The target is an acyl dehydratase from Actinomycetes.

Target sequence: MLSAAALAELPGTTIPGGRWSLRPHENWLAADALYATPSGTPHPVLAFVGAQRGLGVSVAGLFALFGTAMAEGPLLTDCELDLPGELRVGVEYAVSGEVLAAERKTGRRLGTFDLVTARFSITVADTGELVAAVTNTYALRRQA

Starting minibinder sequence: HRTYRYKPGIPVSPFSEDVDDEEAAARLGILFMAAELANSDDPAEREVVEKLSAATTLDEVRKYARELRELRSR

Folding the sequences together gives this model.
């Protein structure tokens, strides 16, 4: 379990970034799951996929930065998608991430847990145009 | 400029690079449908959201997403 001091140092830290491109089959799978017709304007939920898959760390690596093993069962409790632009199939994106907030809580059912909020920005690699910002809040179980 | 908010309460593991793309797509459908219905005044749409939020299979997600789409095209 991270100390309270280590948790308090998380806000403002950079999450390793990377590159991502939306592939045609990913677009098709998301549309099919939603019974939508695949189109030239991909479904907004694919911003969440891009933010997650475009990082410079694995999912396990991400939660290791927060002091959490995947076996401890980290949860996605909140997800906000802001889309000032539109995702397009085949465009190369850059993904970057930052921790916005970290807070230790005590709940009746969960006991001690941490809430960590991270924001991931998706920009067109060639131009820097912001296409999407994904803000996720994770609940991290902390064994006493 | 569009904003969507979800409160999924789901494990993060379905979004790891090791998870089947169809399972990942099912989880994405749940997230998006919840966001769409945050803005609905229609009780019928809200009922479909509750069913979609309880969905545990890709077939259920597809079924309830189709029902929502049909309601919104009325």
């Amino acid at each position: 379990m991270l100390s309270a001091a280590a948790l308090a140092e998380l806000p403002g830290t950079t999450i390793p970034g990377g590159r991502w491109s939306l592939r045609p089959h990913e677009n098709w799978l998301a549309a099919d799951a939603l019974y939508a017709t695949p189109s030239g304007t991909p479904h907004p939920v694919l911003a969440f996929v891009g933010a997650q898959r475009g990082l410079g760390v694995s999912v396990a690596g991400l939660f290791a930065l927060f002091g959490t093993a995947m076996a401890e069962g980290p949860l996605l409790t909140d997800c906000e998608l802001d889309l000032p632009g539109e995702l397009r199939v085949g465009v190369e994106y850059a993904v970057s991430g930052e921790v916005l907030a970290a807070e230790r809580k005590t709940g009746r059912r969960l006991g001690t847990f941490d809430l960590v909020t991270a924001r991931f920005s998706i920009t067109v690699a060639d131009t820097g145009e912001l296409v999407a910002a994904v803000t996720n809040t994770y609940a991290l179980r902390r064994q006493a | 400029h569009r904003t969507y908010r979800y409160k999924p309460g789901i494990p993060v593991s379905p979004f790891s690079e090791d998870v089947d793309d169809e399972e990942a797509a099912a989880r994405l459908g749940i997230l998006f449908m919840a966001a769409e219905l945050a803005n609905s005044d229609d009780p019928a749409e809200r009922e479909v959201v509750e069913k979609l939020s309880a969905a545990t299979t890709l077939d259920e997600v597809r079924k309830y997403a189709r029902e929502l789409r049909e309601l919104r095209s009325r």

All structures and binding effects here are computed, and only experiments could confirm them.

How does the starting binder, the first incumbent, respond to the changes Y4L, E17R, A65Y and R66A?

Result: Predicted binding is reduced, and the candidate cannot be placed reliably on the target. In the incumbent, Y4 on the binder's strand lies against target P44, L81 and L83, loop residue E17 meets target S58, and R66 in the third helix rests on target Y35. Shrinking Y4 and R66 may sacrifice packing, but no single change can be blamed.

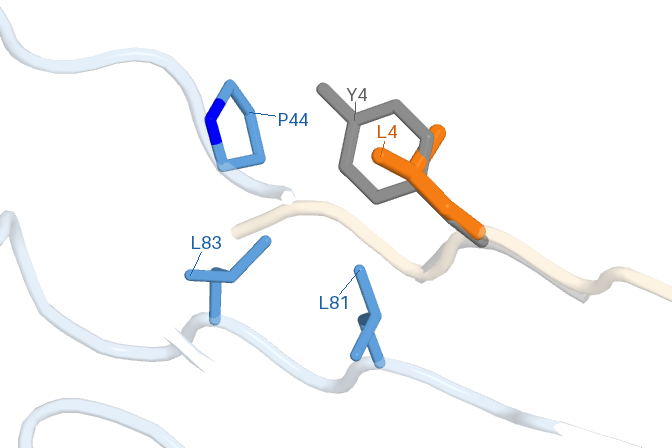
Y4L beside target P44, L81 and L83, with the old side chain gray, the new one orange and target residues blue. Throughout, dashed lines are the polar contacts of just the one model drawn; only those that persist from model to model count as bonds in the text.

What does R62K do in the binder's third helix?

Result: The candidate is predicted to bind more weakly, with no dependable pose. R62 forms a salt bridge with target D32 and leans on target Y35. Lysine keeps the charge, so arginine's reach or flat guanidinium group probably matters.

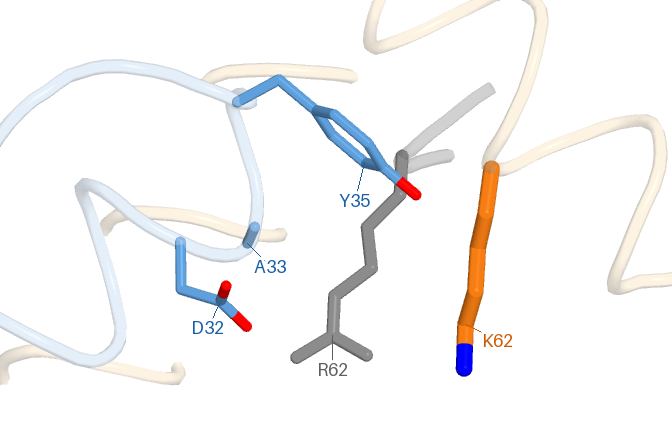
R62K overlaid on the incumbent's pose, near target D32, A33 and Y35.

What follows from F15H, in the loop after the binder's strand?

Result: This is a predicted loss, and the binding arrangement becomes uncertain. F15 sits against target F48, a nonpolar partner that plausibly suits phenylalanine better than the smaller, more polar histidine.

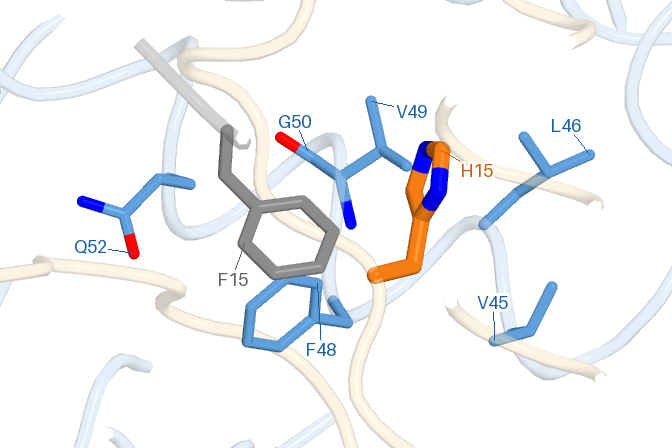
F15H overlaid on the incumbent's pose, near target V45, F48 and V49.

How do A24Q and A25I in the first helix fare with A65G and R69H in the third?

Result: The modelled interaction gets stronger, making this candidate the incumbent. Q24 hydrogen-bonds to target R53, which alanine hardly reached. Where A25 met only target L29, the larger I25 also covers target E26 and A30.

H69 stays against target Y35 but lacks arginine's hydrogen bond to its backbone, G65 only grazes it, and binder L28 loses target V45 and V49. The new first-helix contacts may outweigh these costs, though no change is tested alone.

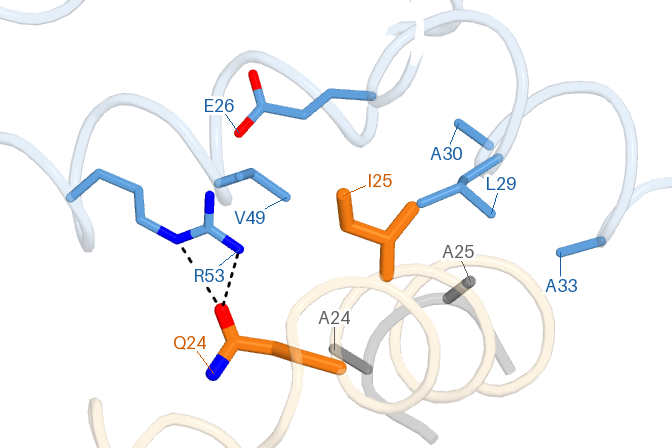
A25I and A24Q with target E26, L29, A30 and R53.

What is the effect of R5F on the strand, E17K in the loop, and A26K and M33T in the first helix?

Result: The set is predicted to be damaging and yields no trustworthy pose. R5F removes the charge that pairs with target E80. E17K reverses the charge of a residue that now hydrogen-bonds to the backbone of target V59. Either could matter, while binder A26 and M33 had little contact to lose.

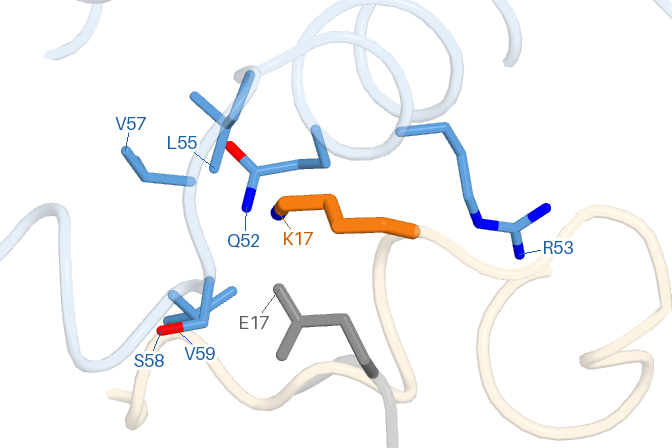
E17K overlaid on the incumbent's pose, near target R53, S58 and V59.

What about I10L and F15Y in the loop, with E22Y and I25V in the first helix?

Result: Predicted binding is greatly reduced, and the candidate's placement is unresolved. Tyrosine adds a hydroxyl to F15, which lies against nonpolar target F48 and L76. Valine shortens the side chain covering target E26, L29 and A30. Both are plausible costs, but their effects cannot be separated from the other changes.

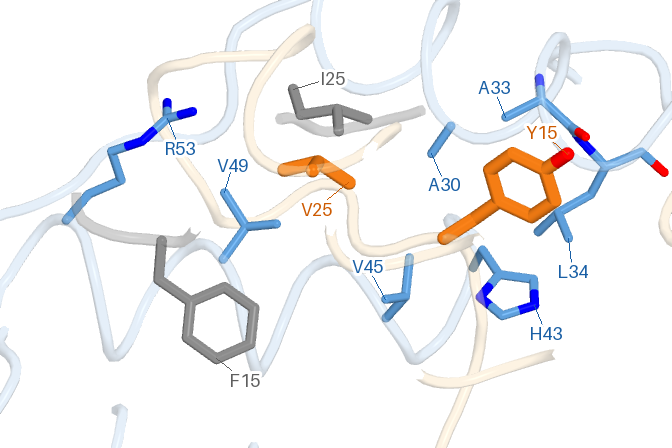
F15Y and I25V overlaid on the incumbent's pose, near target A30, V45 and V49.

How does P8L, just past the binder's strand, compare with the incumbent?

Result: It is predicted to bind more tightly and is carried forward. P8 touched target L76 and D78. L8 keeps the first contact and adds a backbone hydrogen bond with target T77. Proline has no backbone NH to donate, so replacing it probably lets the pairing between the two chains extend.

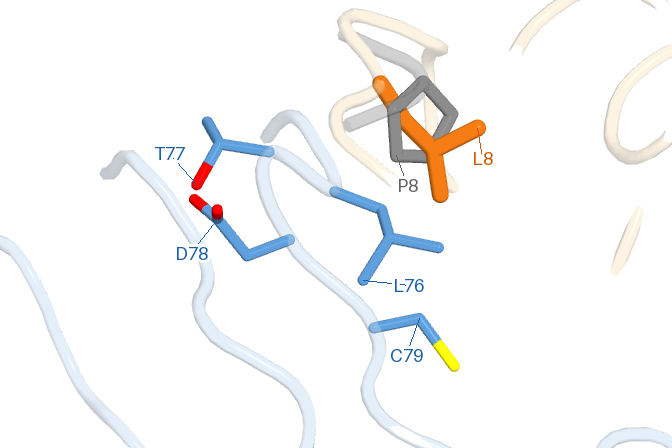
P8L beside target L76, T77 and D78.

What happens with D21P, at the start of the binder's first helix?

Result: The modelled interaction gets weaker. D21 forms salt bridges with target R23 and R53 and a hydrogen bond with target H25, despite the like-charged target E26 nearby. Proline merely rests against R53. New packing by binder E22 and I25 apparently cannot replace those polar interactions.

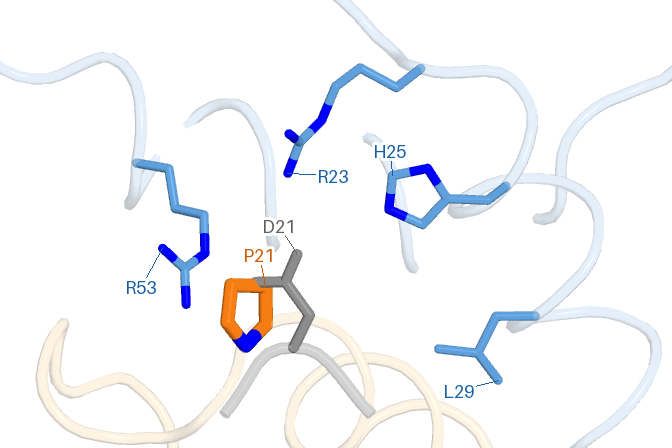
D21P with target R23, H25 and R53.

And A26V, further along that helix?

Result: Predicted binding is essentially unchanged, so the incumbent stays. Valine reaches target L29 and A33, where alanine only brushed A33, and binder I25 picks up target V49. However, binder D21 loses its links to target H25 and R53, which may cancel the benefit.

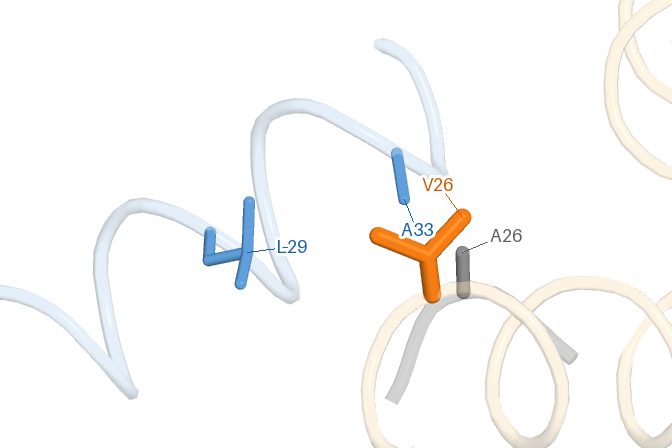
A26V beside target L29 and A33.

What comes of combining H1Y and T3Y, near the binder's N-terminus, with E17I and M33F?

Result: The predicted loss is large, and no convincing pose emerges. H1 lies on target L83 and P84, T3 hydrogen-bonds to target D82, and M33 touches target L34. Aromatic replacements may fit these sites poorly, and isoleucine cannot make a side-chain hydrogen bond in place of E17. The individual effects remain unknown.

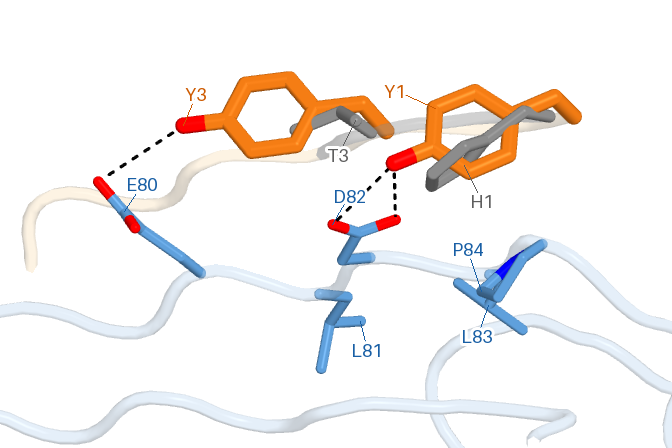
H1Y and T3Y with target E80, D82, L83 and P84.

How does the binder take I10L in the loop together with the helix changes I25L, L28S and R62Y?

Result: This candidate is predicted to bind much more weakly, and its position on the target is in doubt. Small, polar serine seems a poor substitute for L28 against target F48. The leucines also alter the shapes presented to target L76 and L29, while R62, by now only skimming target D32 and Y35, loses its charge. Any of these could contribute.

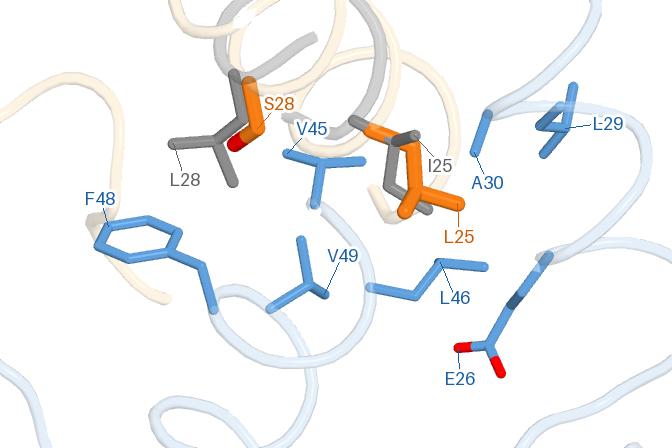
I25L and L28S with target L29, A30, F48 and V49.

What do K7A on the strand, L28I and G29A in the first helix, and A44E in the second do together?

Result: Predicted binding is improved, and all four pass into the new incumbent. I28 keeps target F48 and adds V49, while the methyl group of A29 settles against target L34, which glycine scarcely met. E44 has no lasting target contact, and A7 gives up lysine's salt bridge with target D78. Better nonpolar packing is a likely explanation, although the gain belongs to the whole set.

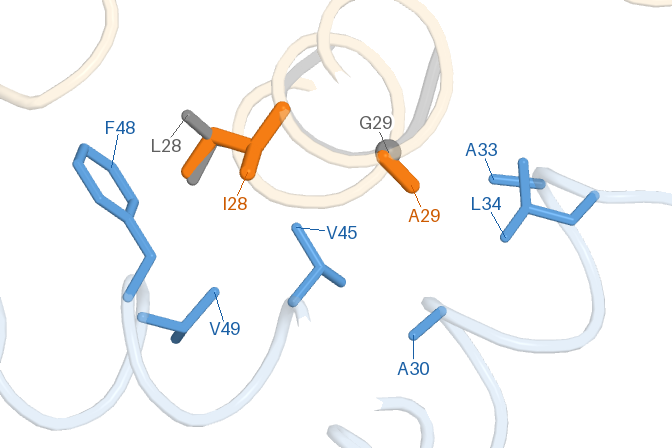
L28I and G29A with target L34, V45, F48 and V49.

What is the effect of shortening a first-helix side chain with Q24N?

Result: The change is predicted to be damaging. Both amides hydrogen-bond to target R53. Elsewhere, binder F15 loses target L76, while binder P11 and I30 gain packing. The contacts do not clearly explain the result, though glutamine's extra length may allow a better fit.

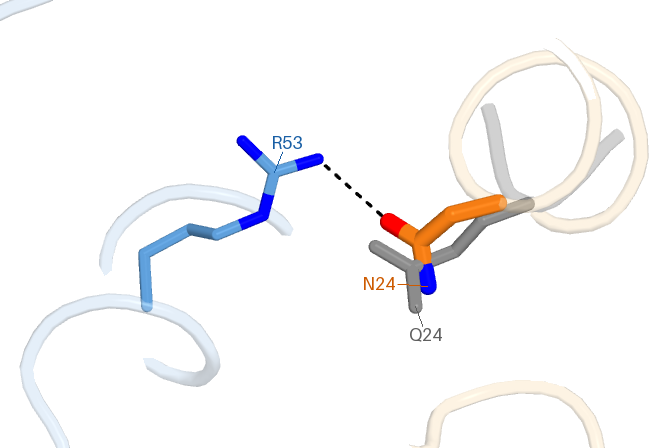
Q24N beside target R53.

How does R66I fare in the binder's third helix?

Result: The modelled interaction gets much weaker. R66 lies against target Y35, whereas isoleucine makes no sustained contact with the target. Binder Y6 also loses its packing on target C79, although P11 and I25 gain contacts. A short, branched side chain probably cannot reach the tyrosine as arginine does.

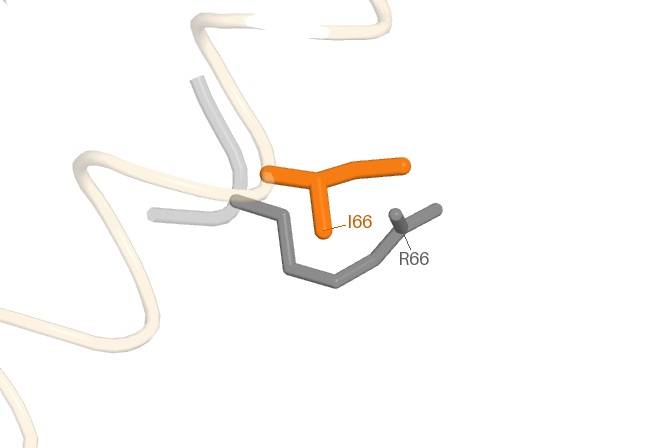
R66I with the incumbent overlaid on the candidate's pose, and no target residue near enough to draw.

What if Y4F on the strand accompanies D21L, E22I and I28F in the first helix?

Result: A large predicted loss follows. F4 keeps all of tyrosine's contacts, and I22 still meets target L29. L21, however, exchanges a hydrogen bond to target H25 and a salt bridge with target R53 for simple packing, and F28 retains target F48 but loses V49. Removing the aspartate is a reasonable suspect, given D21P, but is not isolated here.

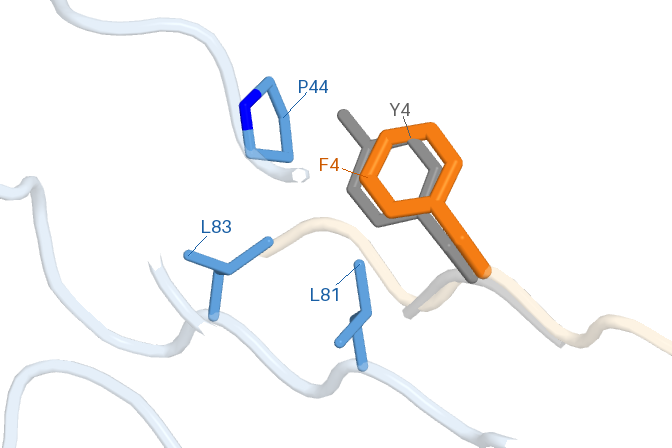
Y4F with target P44, L81 and L83.

How does a binder with Y4L, E17V, I25M and G65Q compare?

Result: It is predicted to bind far more weakly. L4 keeps its backbone pairing and its contact with target P44, but no longer packs against target L81 and L83. V17 loses hold of target S58 and V59, and binder Y6 and R66 also shed packing.

Meanwhile, M25 additionally reaches target L46, and Q65 hydrogen-bonds to the backbone of target A33. These additions seem unable to make up for the weakened strand and loop.

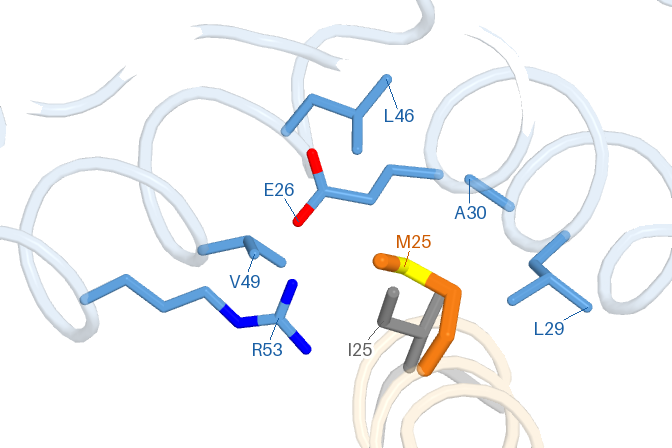
I25M among target E26, L29, A30, L46 and V49.

What does R62W do in the binder's third helix?

Result: Predicted binding is sharply reduced. R62 only grazes target Y35 in this incumbent, and tryptophan has no persistent target contact, while binder D21 and I25 gain contacts with target R53. That leaves the size of the loss unexplained. Arginine may help support the helix or its orientation.

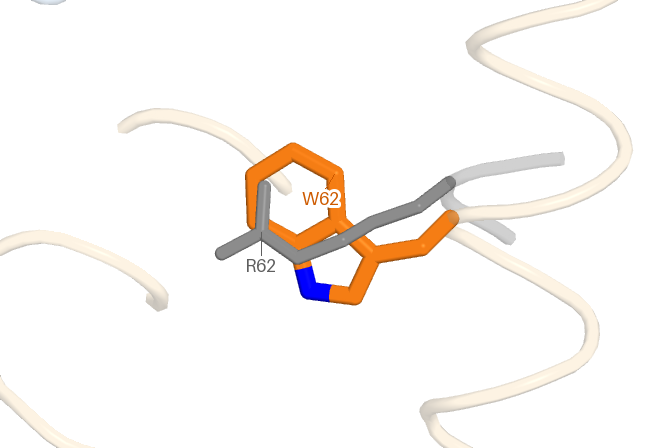
R62W with the incumbent overlaid on the candidate's pose, and no target residue in range.

What follows from D20P, just before the binder's first helix?

Result: The change is predicted to be advantageous and is kept. Neither residue holds a contact with the target, so the interface offers no direct explanation. Proline may stiffen the loop leading into the helix, while leaving the neighbouring D21 available to bind.

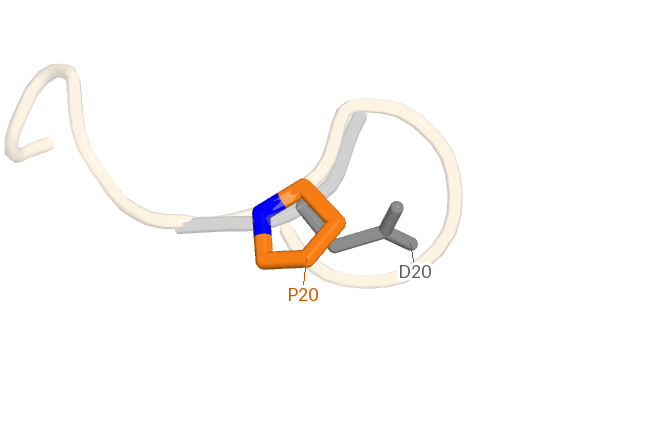
D20P, with no target residue close enough to show.

This candidate is the best overall. It carries K7A, P8L, D20P, A24Q, A25I, L28I, G29A, A44E, A65G and R69H, has a confidently modelled interface, and is predicted to bind much more tightly than the starting binder.

Final sequence: HRTYRYALGIPVSPFSEDVPDEEQIARIAILFMAAELANSDDPEEREVVEKLSAATTLDEVRKYGRELHELRSR

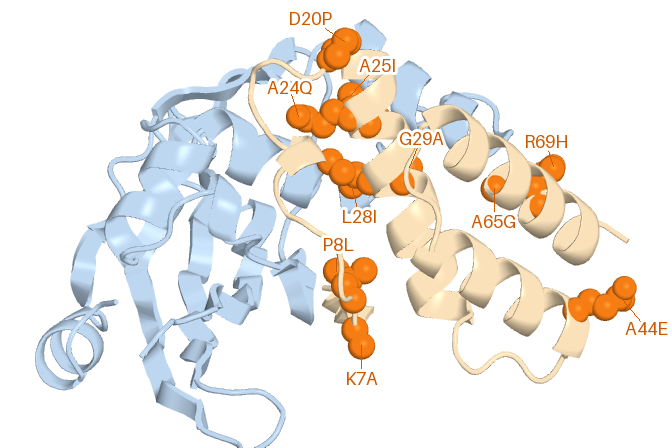
The final complex, with the target pale blue, the binder pale orange and changed side chains as orange spheres.

For this target, the predictions favor a binder strand and loop that pair through their backbone with the stretch from target P74 to L83, with leucine rather than proline at binder position 8. Along it, aromatic Y4 and Y6 cover target L81, R5 pairs with target E80, and V12 sits among target F63, M70, L75, L76 and Y138, although Y6 and V12 were never varied.

They also favor nonpolar side chains at binder positions 15, 25, 28, 29 and 32, facing target L29, L34, V45, F48 and V49. Beside these, the preferred polar groups are D21 and the long amide of Q24 at target R53, and E17 at the backbone of target V59. Arginine is favored at binder positions 62 and 66, with R66 reaching target Y35, and proline at position 20.

The predictions argue against putting polar groups at binder position 15, removing the charge at 21, shortening the side chain at 24 or replacing either of those arginines. Extra packing is not expected to help when it costs established polar contacts.